Scientist: A tyrosine juts from a helix at this site on our target, an OmpR/PhoB-type domain-containing protein.

The target sequence is: MAVVMDETTTSLVFARWTLHGDGRLTGVEADIQLAPKEGHVLRLLLASGGALMTKDRLLELAWPRGEVADESLTRCIYSLRKHLRADKGFIKTIYGKGYRFTCPVRTGDQPRAVAHVCAVCGQASNVQS

The starting minibinder, 63 residues long, is: SPMSVDDAYNLFERALDNGASIATLEAIVRRIERRARREGSAALRRLARRLRPFIRWLREENQ

Predicted complex (target, then binder):
């Protein structure tokens, strides 16, 4: 990709887990290739900032081409919870409404800027590492 | 109707989230099917038809 910094801005980190741009979900002792809809649903939940994501909104965003029954989403949530094992509680069901993601989420690895500070004048300058 | 499709689905979903056995989930679907017949509800019948393959998938996933 041109200007290839996109890879690090598409990863999402929550607790000990990272969802990569290609749908891999990695953790301390886990490296799981999510099915495409599982990866998409998880990314939508992670990007929501802890807000309620309604079933209708998740269905519209992850299945944009067709009327999809609620059980397709329920299957994705069940599988995601299974993958998260002890951390399955990060996905909360709000019955009749949708889901919330309860763990704080940050974007993976923005390049760490290291300021160079002049010892004489104390002025900072940027040093990319 | 006193049992809407949403109410029926929420009943199933709560049981699933609480770790209900396959037998319990099947019993919920049979309850939905009985209500569909009593109320003449095509919507509940269609829901039951969608939930049975979900239970089959779940059984395989937990083998």

Colleague: That is target Tyr78, and the binder meets the site with helices 1 and 3. Every structure and binding outcome here is predicted, not measured. Each mutant is compared with the reference, the best binder so far.

Scientist: Take p.Phe54Gln/p.Asn62Tyr, on binder helix 3. Phe54 rests against target Thr74 and Arg75, and Asn62 hydrogen-bonds to target Tyr78. Is binding tighter or looser?

Colleague: Much looser, by prediction, with no dependable pose. Polar glutamine may replace the ring's packing poorly, though either mutation could be responsible.

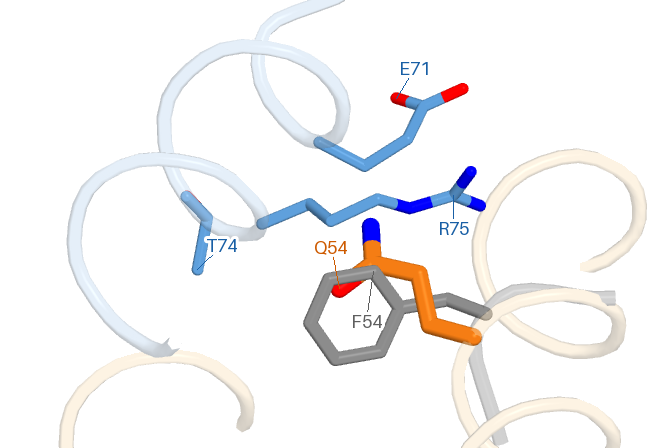
Binder p.Phe54Gln is overlaid on the reference pose, with the old side chain gray, the new orange, and target Glu71, Thr74 and Arg75 blue. Only one of the repeated predictions is pictured each time, with dashes for its possible hydrogen bonds; the text follows the consensus of the predictions, so the two can differ.

Scientist: Is p.Trp57Asn/p.Asn62Leu worth keeping? Besides Asn62, it replaces Trp57, which lies against target Arg75 and Tyr78.

Colleague: No, predicted binding declines steeply, and the binder's placement is uncertain. Losing both a broad ring and a hydrogen bond probably weakens the hold on target Tyr78.

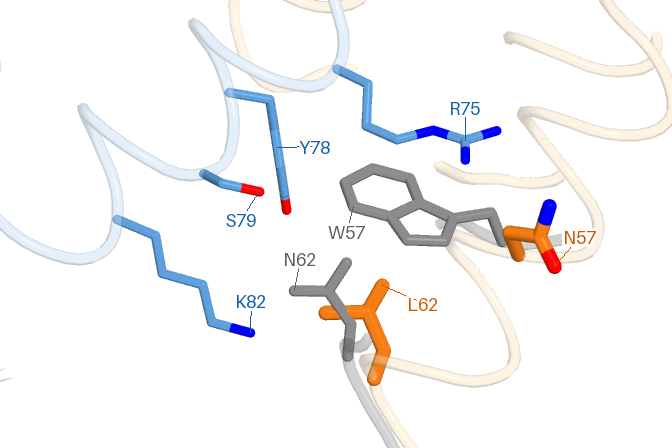
Binder p.Trp57Asn/p.Asn62Leu is overlaid on the reference pose beside target Arg75 and Tyr78.

Scientist: In helix 3, Arg50 touches target Ala69 and salt-bridges Glu71, while binder Glu61 holds target Lys82 through a salt bridge and a backbone hydrogen bond. After p.Arg50Pro/p.Glu61Asp, is binding up, down or flat?

Colleague: Down, as modelled. Asp61 keeps only its salt bridge. Pro50 touches target Asp70 and Glu71 without pairing charges, and binder Tyr9 loses target Asp70. Proline may also strain the helix.

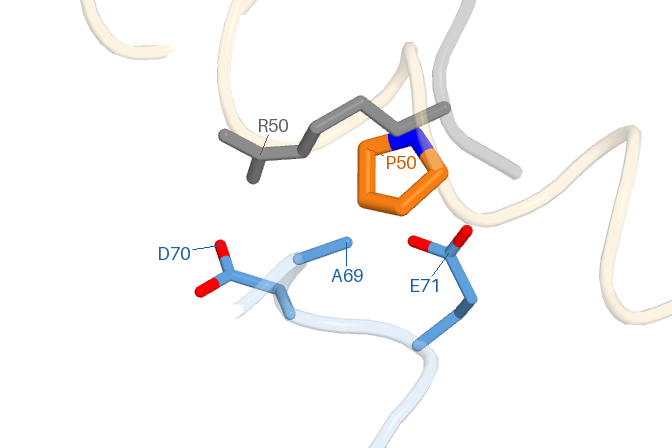
Binder p.Arg50Pro appears with target Ala69, Asp70 and Glu71.

Scientist: Can I order p.Arg50Ile/p.Trp57Tyr without losing binding? It changes the partners of target Glu71, Arg75 and Tyr78.

Colleague: No, expect a large drop. No reliable pose emerges, but isoleucine cannot form a salt bridge, and tyrosine may cover less surface than tryptophan.

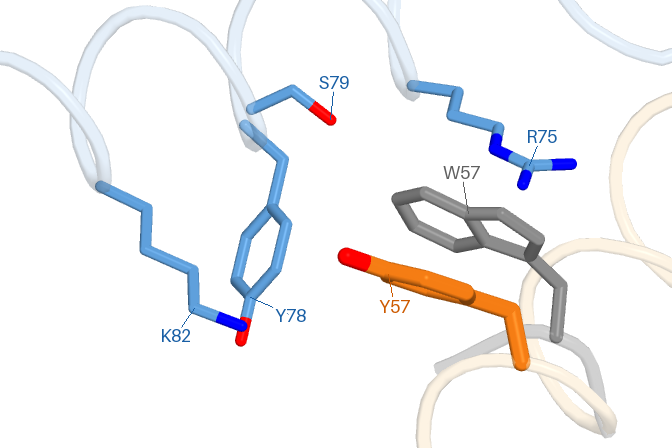
Binder p.Trp57Tyr appears with target Arg75 and Tyr78.

Scientist: On helix 1, Tyr9 lies against target Asp70 and Glu71, hydrogen-bonding to their backbones and to Thr74. Binder Leu58 touches target Tyr78. Does p.Tyr9Glu/p.Leu58Trp bind more tightly or more loosely?

Colleague: More loosely, in the prediction. Trp58 touches and hydrogen-bonds to target Tyr78, while Glu9 trades the tyrosine's contacts for a salt bridge to target Lys55. Binder Glu13 loses its hydrogen bond to target Tyr99, and binder Arg50 its salt bridge. Those losses probably outweigh the gains.

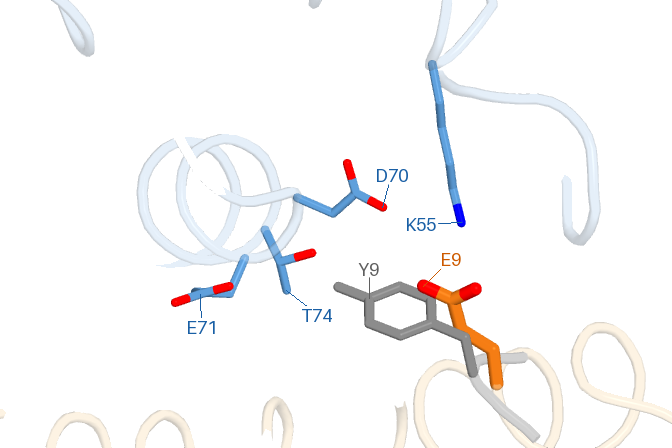
Binder p.Tyr9Glu appears with target Lys55, Asp70, Glu71 and Thr74.

Scientist: Would p.Trp57Asp/p.Asn62Ile be worth adopting? Both original residues contact target Tyr78.

Colleague: No, computed binding falls sharply, with no trustworthy pose. Aspartate might attract target Arg75, but that apparently cannot offset losing the ring and the amide.

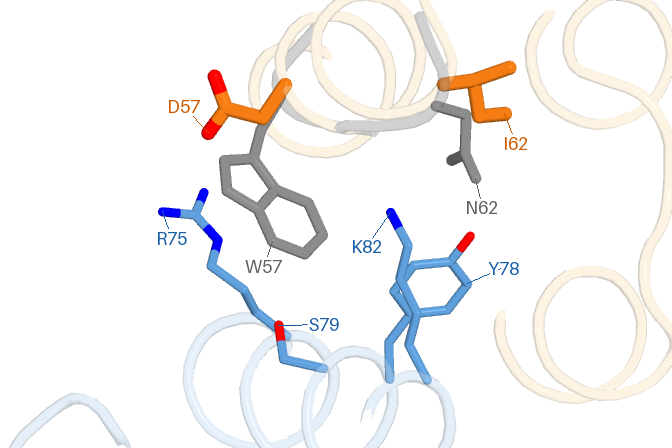
Binder p.Trp57Asp/p.Asn62Ile is overlaid on the reference pose near target Arg75, Tyr78 and Lys82.

Scientist: Arg14, on helix 1, leans on Tyr95 in a target loop, and binder Asn62 bonds to target Tyr78. Up, down or flat for p.Arg14Glu/p.Asn62Ala?

Colleague: Far down, by prediction, and without a credible pose the contacts cannot say why. Reversing the charge, removing the hydrogen bond, or both could matter.

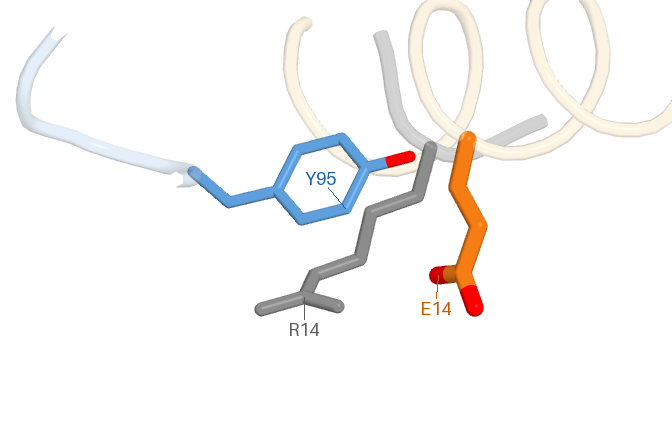
Binder p.Arg14Glu appears with target Tyr95.

Scientist: Is p.Glu13Phe/p.Trp57Val safe to order? Glu13 salt-bridges target Lys55, touches Tyr95 and bonds to Tyr99, and the binder's tryptophan covers target Arg75 and Tyr78.

Colleague: No, binding is expected to drop greatly, and the pose is unresolved. Phenylalanine cannot supply those polar bonds, and valine is probably too small to replace tryptophan.

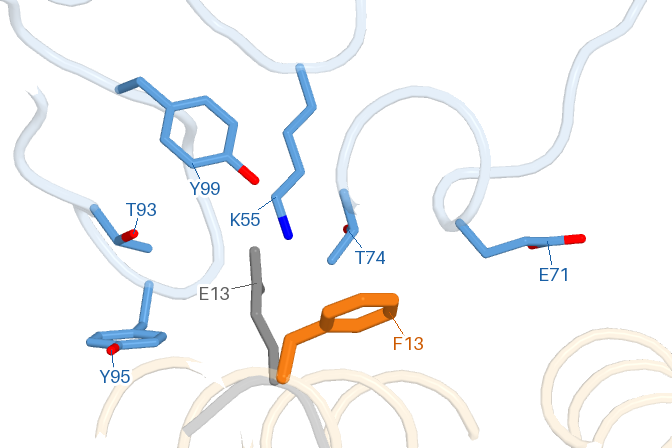
Binder p.Glu13Phe is overlaid on the reference pose near target Lys55, Tyr95 and Tyr99.

Scientist: Asp17, on helix 1, salt-bridges target Arg81 and hydrogen-bonds to Thr93 and Tyr95. Binder Glu61 pairs with target Lys82. Is p.Asp17Glu/p.Glu61Asp tighter or looser?

Colleague: Looser, as computed. Both salt bridges survive, but Glu17 lacks the hydrogen bond to target Tyr95, and binder Asn10 loses its bond to the backbone of target Gly96. Side-chain length seems to matter even when charge is conserved.

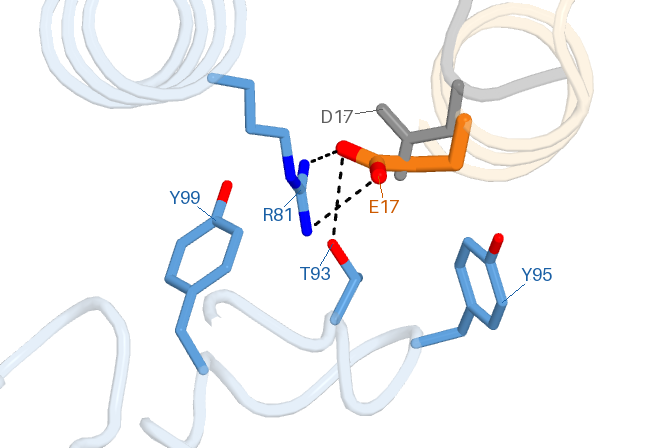
Binder p.Asp17Glu appears with target Arg81, Thr93 and Tyr95.

Scientist: Should we keep p.Arg50Tyr/p.Leu58Ile, which replaces the charge partner of target Glu71 and a neighbor of target Tyr78?

Colleague: No, modelled binding declines. Ile58 still touches target Tyr78, and Tyr50 bonds to the backbone of target Asp70, which binder Tyr9 releases. Binder Asn62 gains a bond to target Lys82, but the salt bridges from binder positions 50 and 61 disappear, plausibly costing more.

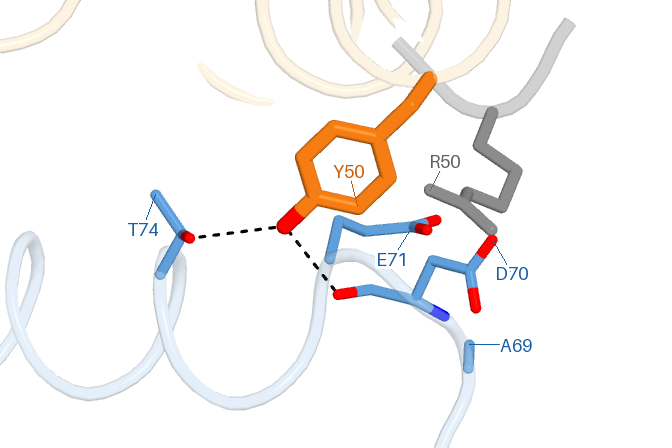
Binder p.Arg50Tyr appears with target Asp70 and Glu71.

Scientist: Which way does binding go with p.Glu13Arg/p.Asn62Val, changing the partners of target Lys55, Tyr99 and Tyr78?

Colleague: Steeply down in the prediction, with no convincing placement. Arginine may repel target Lys55, and valine's side chain cannot hydrogen-bond.

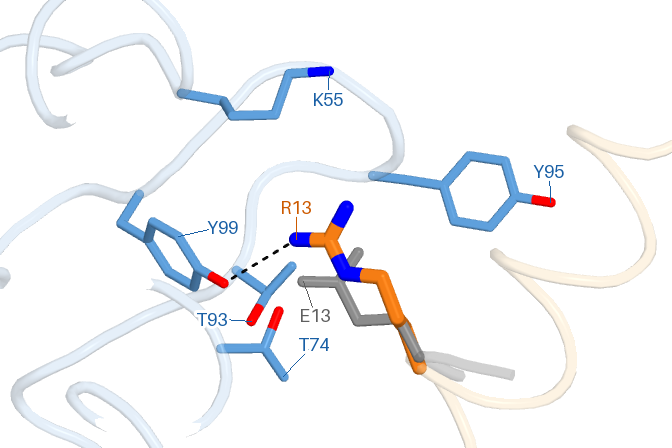
Binder p.Glu13Arg appears with target Lys55, Tyr95 and Tyr99.

Scientist: Can I safely order p.Glu13Arg/p.Leu58Ala? It combines that charge reversal near target Lys55 with trimming the leucine against target Tyr78.

Colleague: No, expect another heavy loss and an uncertain pose. The same repulsion could apply, perhaps with a gap beside target Tyr78.

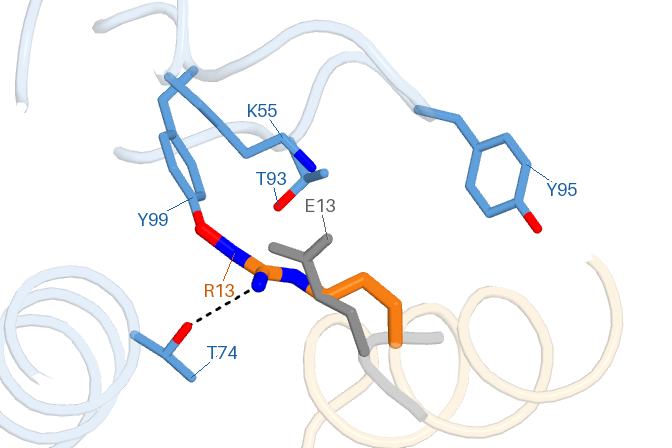
Binder p.Glu13Arg is shown among target Lys55, Thr93, Tyr95 and Tyr99.

Scientist: With p.Tyr9Asp/p.Trp57Asp, acids replace the rings against target Asp70 and Glu71 and against Arg75 and Tyr78. Tighter or looser?

Colleague: Far looser, as modelled, with no settled pose. Two large packing surfaces go, and the target's acids may repel Asp9.

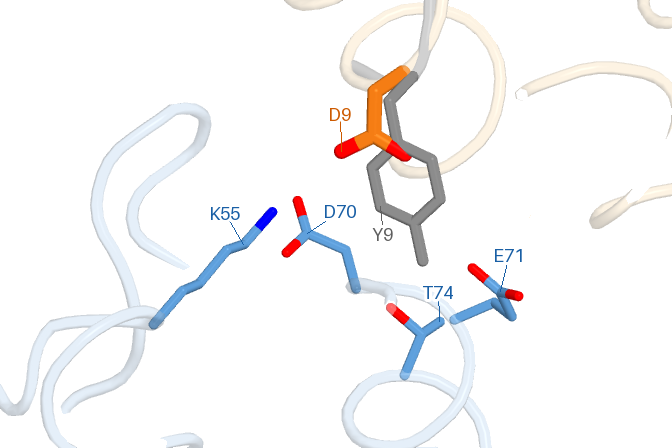
Binder p.Tyr9Asp is overlaid on the reference pose near target Asp70, Glu71 and Thr74.

Scientist: Is p.Tyr9Lys/p.Trp57Asp worth keeping? It replaces the same rings, with a positive charge beside those target acids.

Colleague: No, predicted binding is again far weaker and the placement unreliable. Complementary charges apparently cannot stand in for both rings.

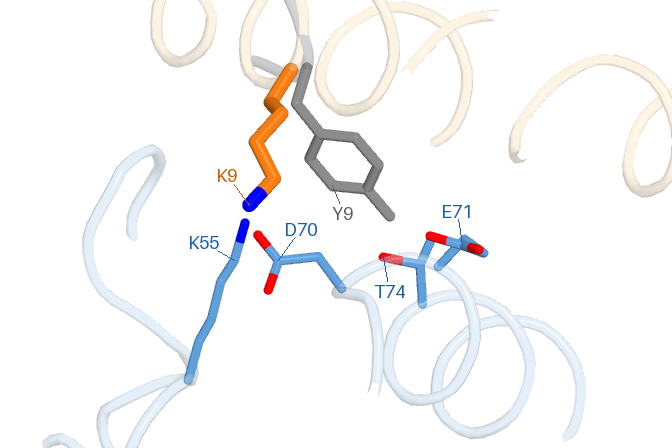
Binder p.Tyr9Lys is overlaid on the reference pose near target Asp70, Glu71 and Thr74.

Scientist: Binder Asn10 bonds to the backbone of target Gly96, while Pro53, in binder helix 3, has no lasting target contact. Up, down or flat for p.Asn10Asp/p.Pro53Val?

Colleague: Up, by prediction, so this mutant becomes the reference. Asp10 keeps that bond and Val53 gains no stable contact, so the contacts don't explain it. Removing proline may steady the helix, or the acid may suit nearby target Lys55.

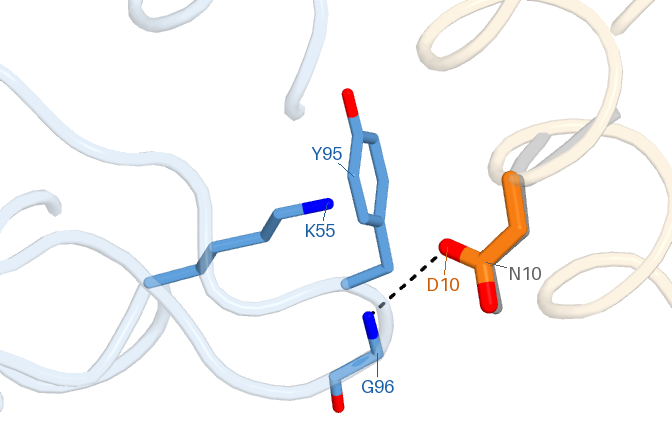
Binder p.Asn10Asp appears with target Lys55, Tyr95 and Gly96.

Scientist: Can I add p.Ile28Val/p.Leu58Phe without losing binding? Ile28, in helix 2, makes no persistent target contact, and Leu58 touches target Tyr78.

Colleague: Yes, binding is expected to improve, and both mutations join the reference. Phe58 stays against target Tyr78, which binder Glu61 now touches too. Ring-to-ring packing may help, though Val28, still without a regular contact, could contribute through the fold.

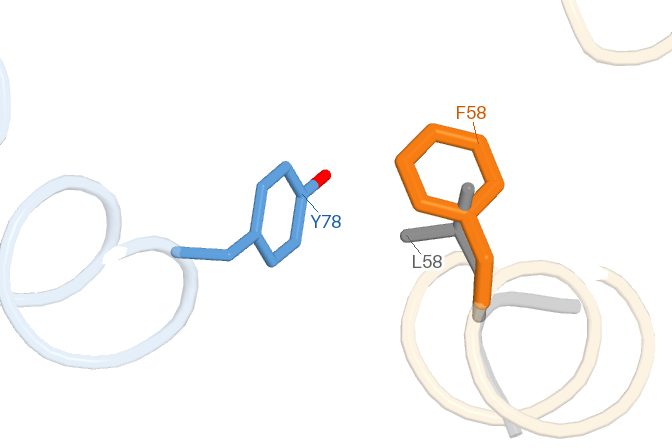
Binder p.Leu58Phe appears with target Tyr78.

Scientist: In this reference, Tyr9 touches target Asp70 and Glu71 and bonds to Thr74, while binder Phe54 covers target Glu71, Thr74 and Arg75. Is p.Tyr9Lys/p.Phe54Leu tighter or looser?

Colleague: Much looser, as computed. Leu54 keeps the same neighbors, but Lys9 finds no lasting partner. Binder Glu13 loses its bond to target Tyr99, and binder Glu61 slips off target Tyr78. That suggests the missing tyrosine matters, although leucine may share the blame.

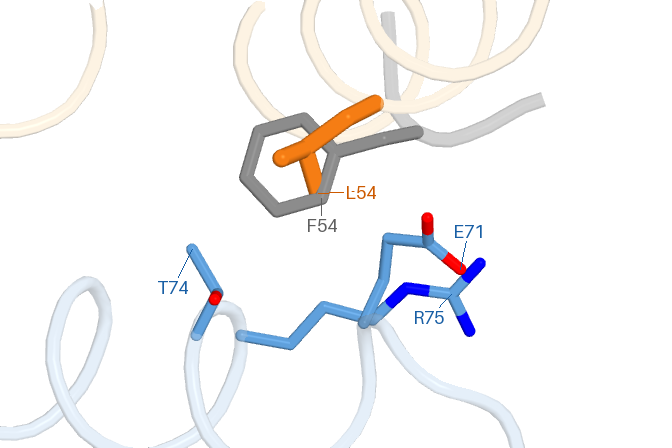
Binder p.Phe54Leu appears with target Glu71, Thr74 and Arg75.

Scientist: Which design is best overall?

Colleague: The one carrying p.Asn10Asp/p.Ile28Val/p.Pro53Val/p.Leu58Phe. It is predicted to bind far better than the start, with a confidently modelled interface.

Its sequence is: SPMSVDDAYDLFERALDNGASIATLEAVVRRIERRARREGSAALRRLARRLRVFIRWFREENQ

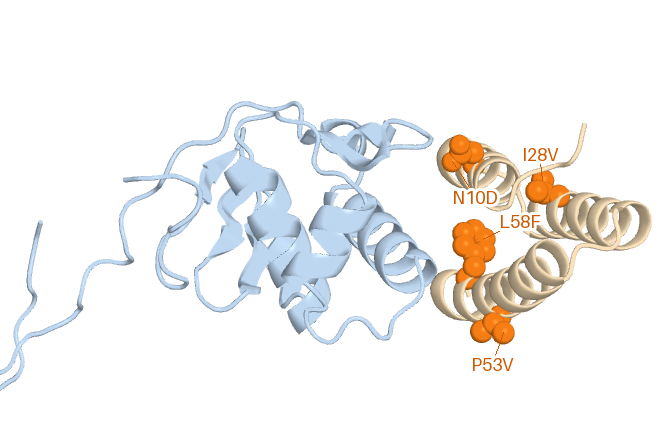
The final complex shows the target pale blue, the binder pale orange and the mutated side chains as orange spheres.

Scientist: So what does this target want from a binder?

Colleague: The predictions favor aromatic side chains along the target's helical surface: binder Tyr9 at target Asp70, Glu71 and Thr74, binder Phe54 at target Thr74 and Arg75, and binder Trp57 and Phe58 around target Tyr78, which binder Leu16 and Asn62 also contact.

They also favor matched charges of suitable reach, with binder Glu13, Asp17, Arg50 and Glu61 meeting target Lys55, Arg81, Glu71 and Lys82, respectively. Binder Asp10 and Arg14 lie against Tyr95 in the target's loop.

They argue against trading rings for charges, reversing the charge at binder position 13, losing the amide at 62 and, possibly, having proline in helix 3. Every mutant changes two residues, so each single-position preference remains an inference.